# Varying an antibody against a tRNA-binding domain

The surface this antibody covered lies on the tRNA-binding domain of methionine–tRNA ligase from *Xanthomonas axonopodis* pv. *citri*. It is a patch of strands and loops where acidic, basic and nonpolar side chains sit close together. The binder was an Fv, made of heavy-chain (HC) and light-chain (LC) variable domains.

Target sequence: DFAKLDLRIGKVLACEFVEGSDKLLRFELDAGELGTRQIFSGIRASYREPETLVGRSVVFIANLAPRKMRFGISEGMILSAGFDGGALALLDADSGAQPGMPVR

Starting design: VH: QVQLVQSGAEVKKPGASVKVSCKASGYTGPRYAINWMRQAPGQGLEWMGWIRVYDGKTTYADKFQGRVTFTLDTSISTAYMELSRLRSDDTAVYYCARHRVSLRWFKYWGQGTLVTVSS VL: DVVMTQSPLSLPVTLGQPASISCRSSQSVEFYKDIDLLHWYLQKPGQSPQLLIYLDDIRYSGVPDRFSGSGSGTDFTLKISRVEAEDVGVYYCMQSLQDPRTFGQGTKLEIK

Computed backbone of the complex, before any changes:
Amino acid sequence: DFAKLDLRIGKVLACEFVEGSDKLLRFELDAGELGTRQIFSGIRASYREPETLVGRSVVFIANLAPRKMRFGISEGMILSAGFDGGALALLDADSGAQPGMPVR
Amino acid sequence: QVQLVQSGAEVKKPGASVKVSCKASGYTGPRYAINWMRQAPGQGLEWMGWIRVYDGKTTYADKFQGRVTFTLDTSISTAYMELSRLRSDDTAVYYCARHRVSLRWFKYWGQGTLVTVSS
Amino acid sequence: DVVMTQSPLSLPVTLGQPASISCRSSQSVEFYKDIDLLHWYLQKPGQSPQLLIYLDDIRYSGVPDRFSGSGSGTDFTLKISRVEAEDVGVYYCMQSLQDPRTFGQGTKLEIK
Repeated sequence: DFAKLDLRIGKVLACEFVEGSDKLLRFELDAGELGTRQIFSGIRASYREPETLVGRSVVFIANLAPRKMRFGISEGMILSAGFDGGALALLDADSGAQPGMPVR
Repeated sequence: QVQLVQSGAEVKKPGASVKVSCKASGYTGPRYAINWMRQAPGQGLEWMGWIRVYDGKTTYADKFQGRVTFTLDTSISTAYMELSRLRSDDTAVYYCARHRVSLRWFKYWGQGTLVTVSS
Repeated sequence: DVVMTQSPLSLPVTLGQPASISCRSSQSVEFYKDIDLLHWYLQKPGQSPQLLIYLDDIRYSGVPDRFSGSGSGTDFTLKISRVEAEDVGVYYCMQSLQDPRTFGQGTKLEIK
């Protein structure tokens, strides 16, 4: 089951609030050989200054079917961690991580 | 909430150049593309190309390659389109439009700039 | 280049009646299954174009629900269920899958 997910490093090129949503951030990731990925993520409550995320490396699922939404097309899922009811935290990558790098 | 304001109408002679400006107000972050279109009198819309704000990369439609140049002055949130060696069939209203680089539809449009080329 | 062909080019309609505009592309504008990079604009007399429908069938904010888009691949339709006086203008489809981005020729809707 775990091997069915294609987990990759994405470098945040842009991150912003989604107009018309109180839950979503819009990410634009550099995914290396996979190109640029737009992903909508429901972590807005935990990241109230999304511009500070630019340049950060995150972990995302690269092999999900694109999802059409009224805000645009979402091309993956960014991983976050959290306890039930608690704040969500993005997963950081070590300084050696590069855009598109597989995560095993 | 984004507004695009273009420079005023121009009258030019054949062989001259014109430079149209497009100033953005509101949110002006770097992850946008500014597209340029034109519309000759009584005709449809024609895409001329785009410029990407964060790196200045341009793409020009083949028809305009070699005659059009897009530039940016990010300090004043302004894009420019310069068309050289004007001909009478370049008479048109020129529009700028903006979209986020990932969302490829034109949500915000400038008011248009009429360029008239006559001898 | 992807050629976009609209029909009809002129569309006189009686107030309150439905209208339908066809847009065909010379190549598929499908980004992914059931996701088409096909958009509709309205240019009212004397105005800049304005976005109506994006991604084939999503209405832009503030666009009345009498407007709907449908289609897939190469064949798309914009429908107006009941035409109102404010709907007068020229309708354009546009594909954004490939550069150059290309528009249909326009369909002029007017009240007869």

Numbering runs sequentially along each chain rather than following an antibody scheme. Every structure and every verdict on binding here came from computation, not measurement. Each trial changed the incumbent, the best design up to that point, and was judged against it.

## Trial 1: HC P30N

HC Pro30, in CDR-H1, had no consistent contact with the target. Against the incumbent, the P30N variant tied on predicted affinity. Asparagine found no partner either, which probably explains the tie, and the change was dropped.

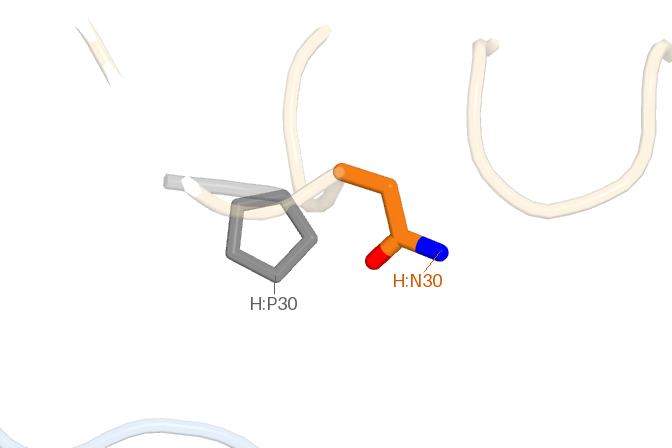
HC P30N, with no target residue near enough to draw; close-ups show old side chains in gray, new ones in orange and target residues in blue. Throughout, dashed lines are the polar contacts of just the one model drawn; the discussion ignores those that don't recur across predictions.

## Trial 2: HC S102N + LC F31K

HC Ser102, in CDR-H3, hydrogen-bonded to target Glu28 and lay against Gln38. LC Phe31, in CDR-L1, rested on target Pro66 and Ile73. Modelled engagement of the target persisted essentially unchanged with S102N + F31K, and neither was kept.

Asparagine touched both of serine's partners without the hydrogen bond, while lysine traded the ring's packing for a salt bridge to target Glu75. Gains and losses may have cancelled.

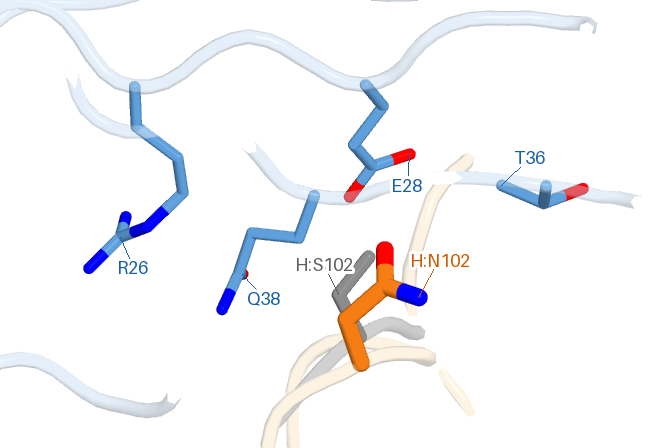
HC S102N beside target Arg26, Glu28, Thr36 and Gln38.

## Trial 3: LC Y32I

LC Tyr32, in CDR-L1, covered target Ala65 and Pro66. With Y32I, the binder was predicted to hold the target far less firmly. No reliable placement emerged, so it is only a guess that branched isoleucine fitted this loop poorly.

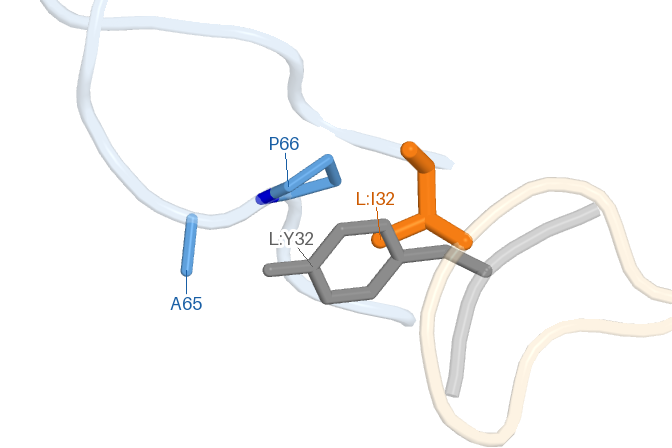
LC Y32I beside target Ala65 and Pro66.

## Trial 4: LC I35A

LC Ile35, also in CDR-L1, nestled among target Pro66, Lys68 and Ile73. Carrying I35A, the design was expected to be a much weaker binder. Its binding geometry was uncertain, but alanine's lone methyl group was probably too small to replace the nonpolar packing.

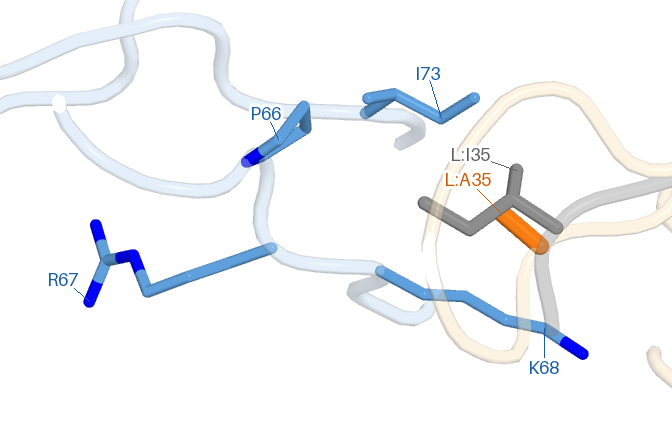
LC I35A beside target Pro66, Arg67, Lys68 and Ile73.

## Trial 5: HC S102R

Arginine replaced HC Ser102, the small polar partner of target Glu28 and Gln38. The variant lost to the incumbent on computed affinity.

Arginine lay along target Glu28, Thr36 and Gln38 and formed a salt bridge with Glu75. That apparently did not repay the loss of serine's hydrogen bond and of some packing by HC Arg31, LC Tyr54 and LC Leu55.

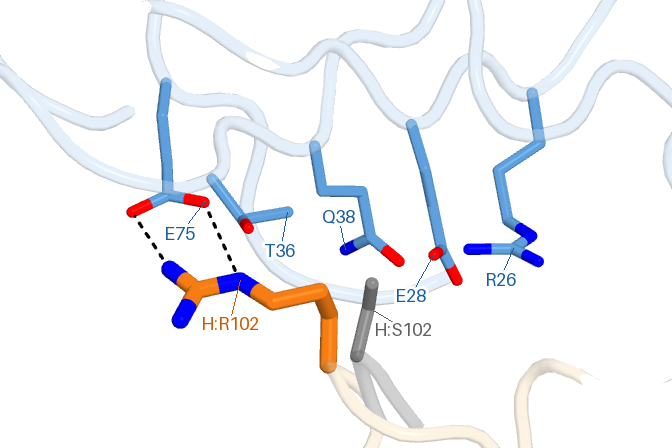
HC S102R beside target Arg26, Glu28, Thr36, Gln38 and Glu75.

## Trial 6: HC L103Q + LC F31Y

HC Leu103, in CDR-H3, only grazed target Arg26, Gln38, Phe71 and Gly72, while LC Phe31 sat on target Pro66 and Ile73. Predicted engagement stayed about level with L103Q + F31Y.

Glutamine hydrogen-bonded to the backbone of target Phe71, and tyrosine to target Glu75. However, the ring left target Ile73, and HC Arg31 moved its salt bridge from target Glu28 to Glu16. Contacts seemed to have been exchanged without net gain, and the incumbent stayed.

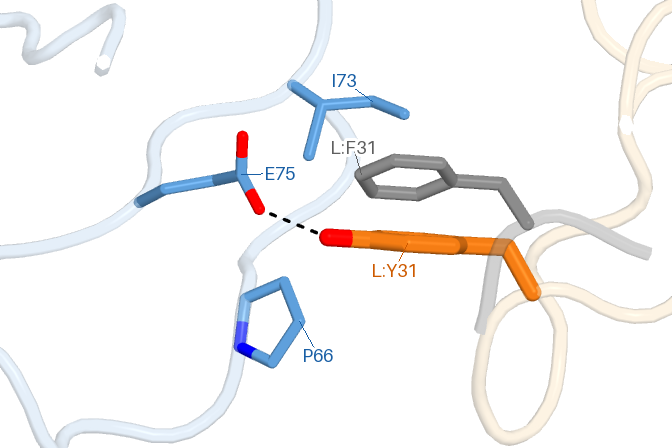
LC F31Y beside target Pro66, Ile73 and Glu75.

## Trial 7: LC I35E

Glutamate replaced LC Ile35 amid target Pro66, Lys68 and Ile73. With I35E, the modelled binder held the target far less firmly and could not be placed with confidence. Despite the nearby lysine, burying a charge in this largely nonpolar spot was probably costly.

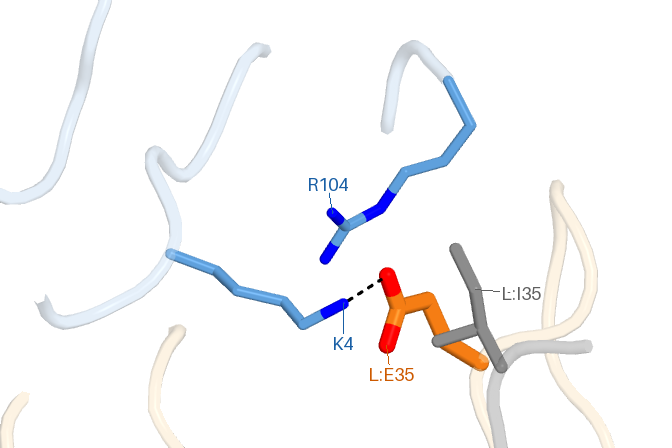
LC I35E, with the old binder overlaid on the new pose, beside target Lys4 and Arg104.

## Trial 8: HC S102R + LC F31Y

This pair changed HC Ser102, next to target Glu28 and Gln38, and LC Phe31, on target Pro66 and Ile73. Carrying both changes, the design was expected to bind much like the incumbent, which remained the starting design.

Arginine again formed a salt bridge with target Glu75. Tyrosine hydrogen-bonded to the same residue while preserving the ring's packing. Since S102R alone had lost, F31Y appeared to offset its cost.

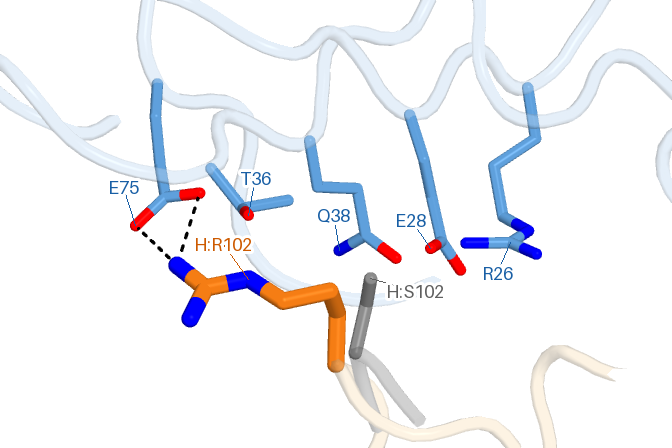
HC S102R among target Arg26, Glu28, Thr36, Gln38 and Glu75.

## Trial 9: HC S102K + LC F31Y

Lysine replaced HC Ser102, which bonded to target Glu28, and tyrosine replaced LC Phe31 over target Pro66 and Ile73. The variant won on predicted affinity and became the incumbent.

Both new residues reached target Glu75, and lysine also hydrogen-bonded to the backbone of target Thr36. Only lysine distinguished this design from trial 8, suggesting that its compact charged tip fitted better than arginine's broad one.

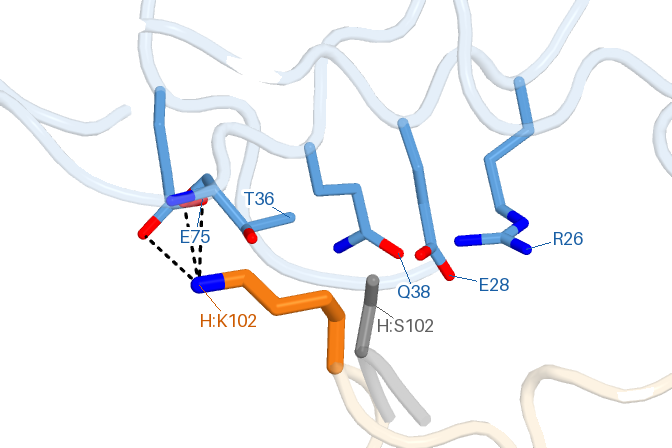
HC S102K beside target Arg26, Glu28, Thr36, Gln38 and Glu75.

## Trial 10: HC L103E

In the new incumbent, HC Leu103 leaned on target Gln38. Computed engagement of the target intensified with L103E, and the change was carried forward.

Glutamate formed a salt bridge with target Arg26. That arginine sat close to HC Arg100, so a negative charge may also have eased their repulsion.

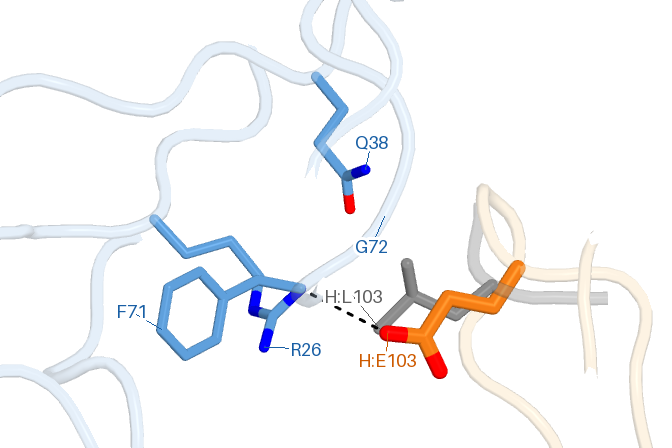
HC L103E beside target Arg26, Gln38, Phe71 and Gly72.

## Trial 11: HC K102R

HC Lys102 touched target Glu28 and Gln38 and bonded to Glu75 and the Thr36 backbone. With K102R, the binder was predicted to hold the target less firmly.

Arginine kept the salt bridge but lacked the backbone hydrogen bond. Geometry, as well as charge, again seemed to matter, and lysine stayed.

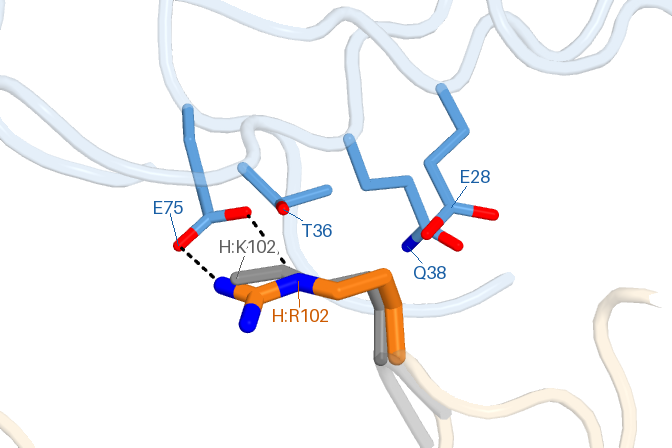
HC K102R beside target Glu28, Thr36, Gln38 and Glu75.

## Trial 12: HC R100Y + LC Q98K

HC Arg100, in CDR-H3, paired with target Glu16 and lay against Arg26. LC Gln98, in CDR-L3, made no lasting contact. Carrying R100Y + Q98K, the design was expected to be a slightly weaker binder.

Tyrosine gave up the salt bridge but gained a hydrogen bond to target Glu28, while the lysine found no partner. The lost charge pair is a plausible cause, although neither change was tried alone.

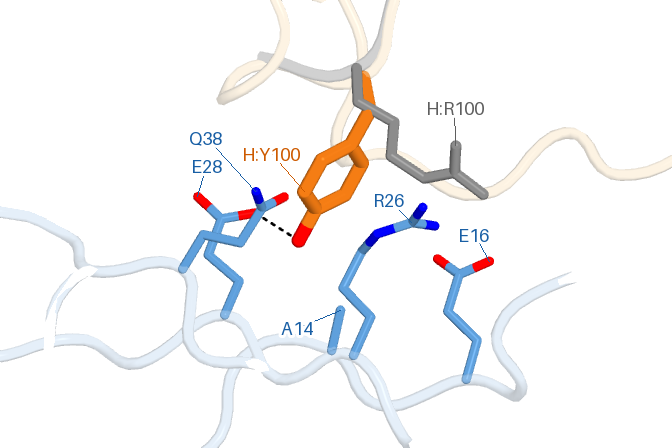
HC R100Y beside target Ala14, Glu16, Arg26, Glu28 and Gln38.

## Trial 13: HC R104Y

HC Arg104, in CDR-H3, had no regular partner on the target. The R104Y variant won narrowly on predicted affinity and became the incumbent.

Tyrosine settled against target Ile73, and the HC Val101 backbone gained a hydrogen bond to target Arg26. Meanwhile, HC Glu103 lost its salt bridge, which may have limited the benefit.

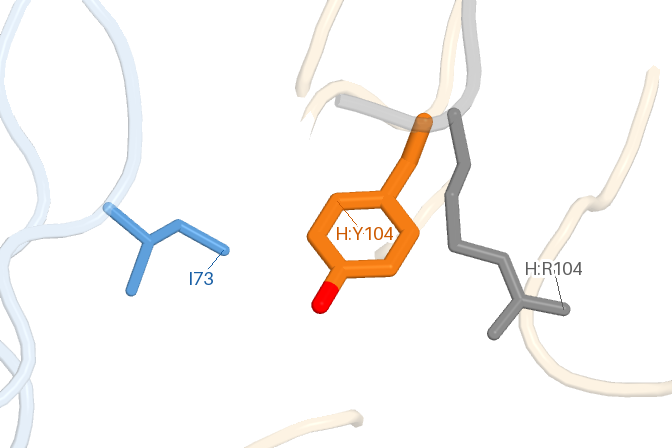
HC R104Y beside target Ile73.

## Trial 14: LC Y32A

LC Tyr32 still covered target Ala65 and Pro66. Modelled engagement was about the same with Y32A, so tyrosine was retained.

Alanine still touched target Pro66, and the ring was apparently dispensable here. Isoleucine's earlier loss might reflect its branched shape or the different incumbent; the contacts do not settle which.

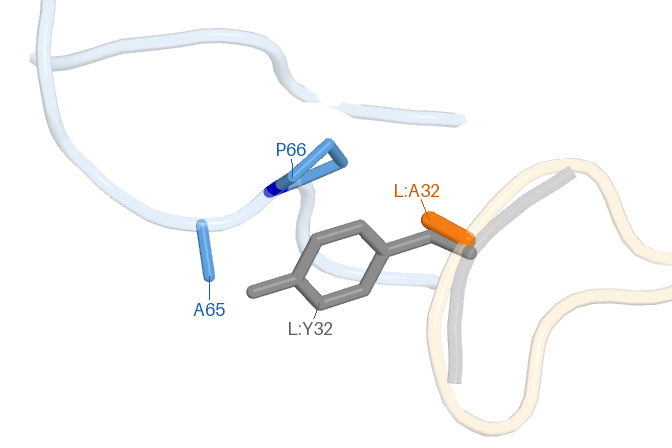
LC Y32A beside target Ala65 and Pro66.

## Trial 15: LC I58E

LC Ile58, in CDR-L2, lay against target Lys68 and Arg70. With I58E, the binder's computed hold on the target loosened.

Glutamate touched both basic residues without forming a salt bridge. Lysine and arginine have long hydrocarbon stems, which isoleucine probably suited better.

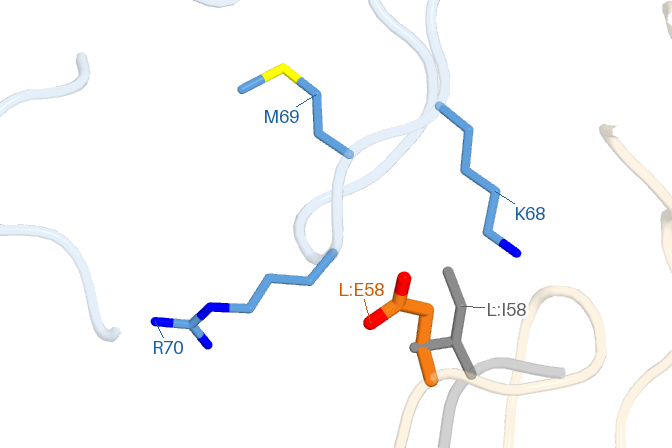
LC I58E beside target Lys68, Met69 and Arg70.

## Trial 16: LC L37V + LC L55D

LC Leu37, in CDR-L1, brushed target Ile73. LC Leu55, in CDR-L2, pressed against target Lys68 and Ile73, with its backbone hydrogen-bonded to that lysine. Carrying L37V + L55D, the design was predicted to be a far weaker binder.

Aspartate kept the backbone bond but lost the packing, and valine made no stable contact. Putting a charge on the nonpolar patch probably hurt, though the two effects cannot be separated.

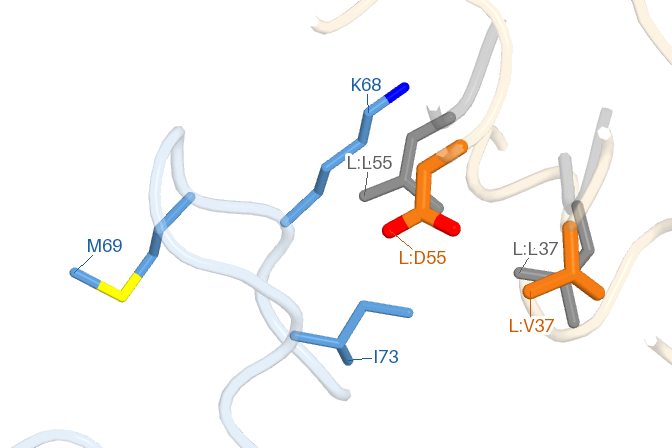
LC L37V + LC L55D beside target Lys68, Met69 and Ile73.

## The resulting design

The overall best carried HC S102K + HC L103E + HC R104Y + LC F31Y. It was predicted to bind far better than the starting design, with a confidently modelled interface.

Final sequence: VH: QVQLVQSGAEVKKPGASVKVSCKASGYTGPRYAINWMRQAPGQGLEWMGWIRVYDGKTTYADKFQGRVTFTLDTSISTAYMELSRLRSDDTAVYYCARHRVKEYWFKYWGQGTLVTVSS VL: DVVMTQSPLSLPVTLGQPASISCRSSQSVEYYKDIDLLHWYLQKPGQSPQLLIYLDDIRYSGVPDRFSGSGSGTDFTLKISRVEAEDVGVYYCMQSLQDPRTFGQGTKLEIK

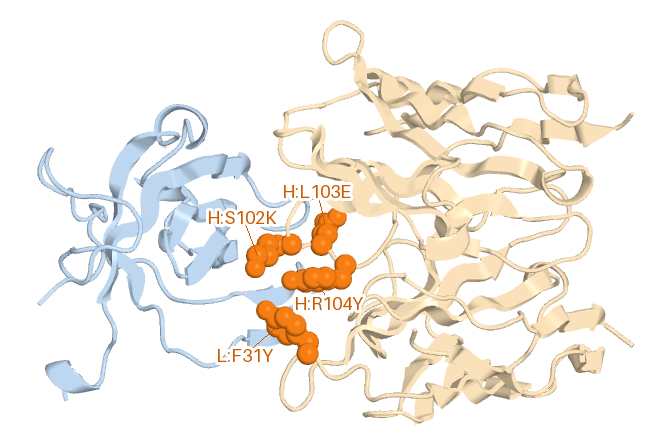
The whole final complex, with the target in pale blue, the binder in pale orange and side chains that differ from the start as orange spheres.

## What this target wants

The predictions favor nonpolar cover over target Pro66, Lys68, Arg70 and Ile73, supplied by LC Ile35, Leu55 and Ile58, with modest help from HC Tyr104. Alongside them, LC Asp57 paired with target Lys68 and LC Tyr54 bonded to the target Arg70 backbone, though neither was varied.

Around the target's acidic residues, they favor precisely placed partners: lysine at HC 102 for target Glu75 and the Thr36 backbone, tyrosine at LC 31 for target Glu75, and, more tentatively, arginine at HC 100 for target Glu16. Glutamate was preferred to leucine at HC 103, near target Arg26, although their salt bridge was absent from the final model.

The predictions argue against alanine or glutamate at LC 35, arginine at HC 102, isoleucine at LC 32, and acids at LC 58 and probably LC 55. A nearby lysine or arginine on the target was not enough to make an acid a good replacement for a well-packed nonpolar side chain.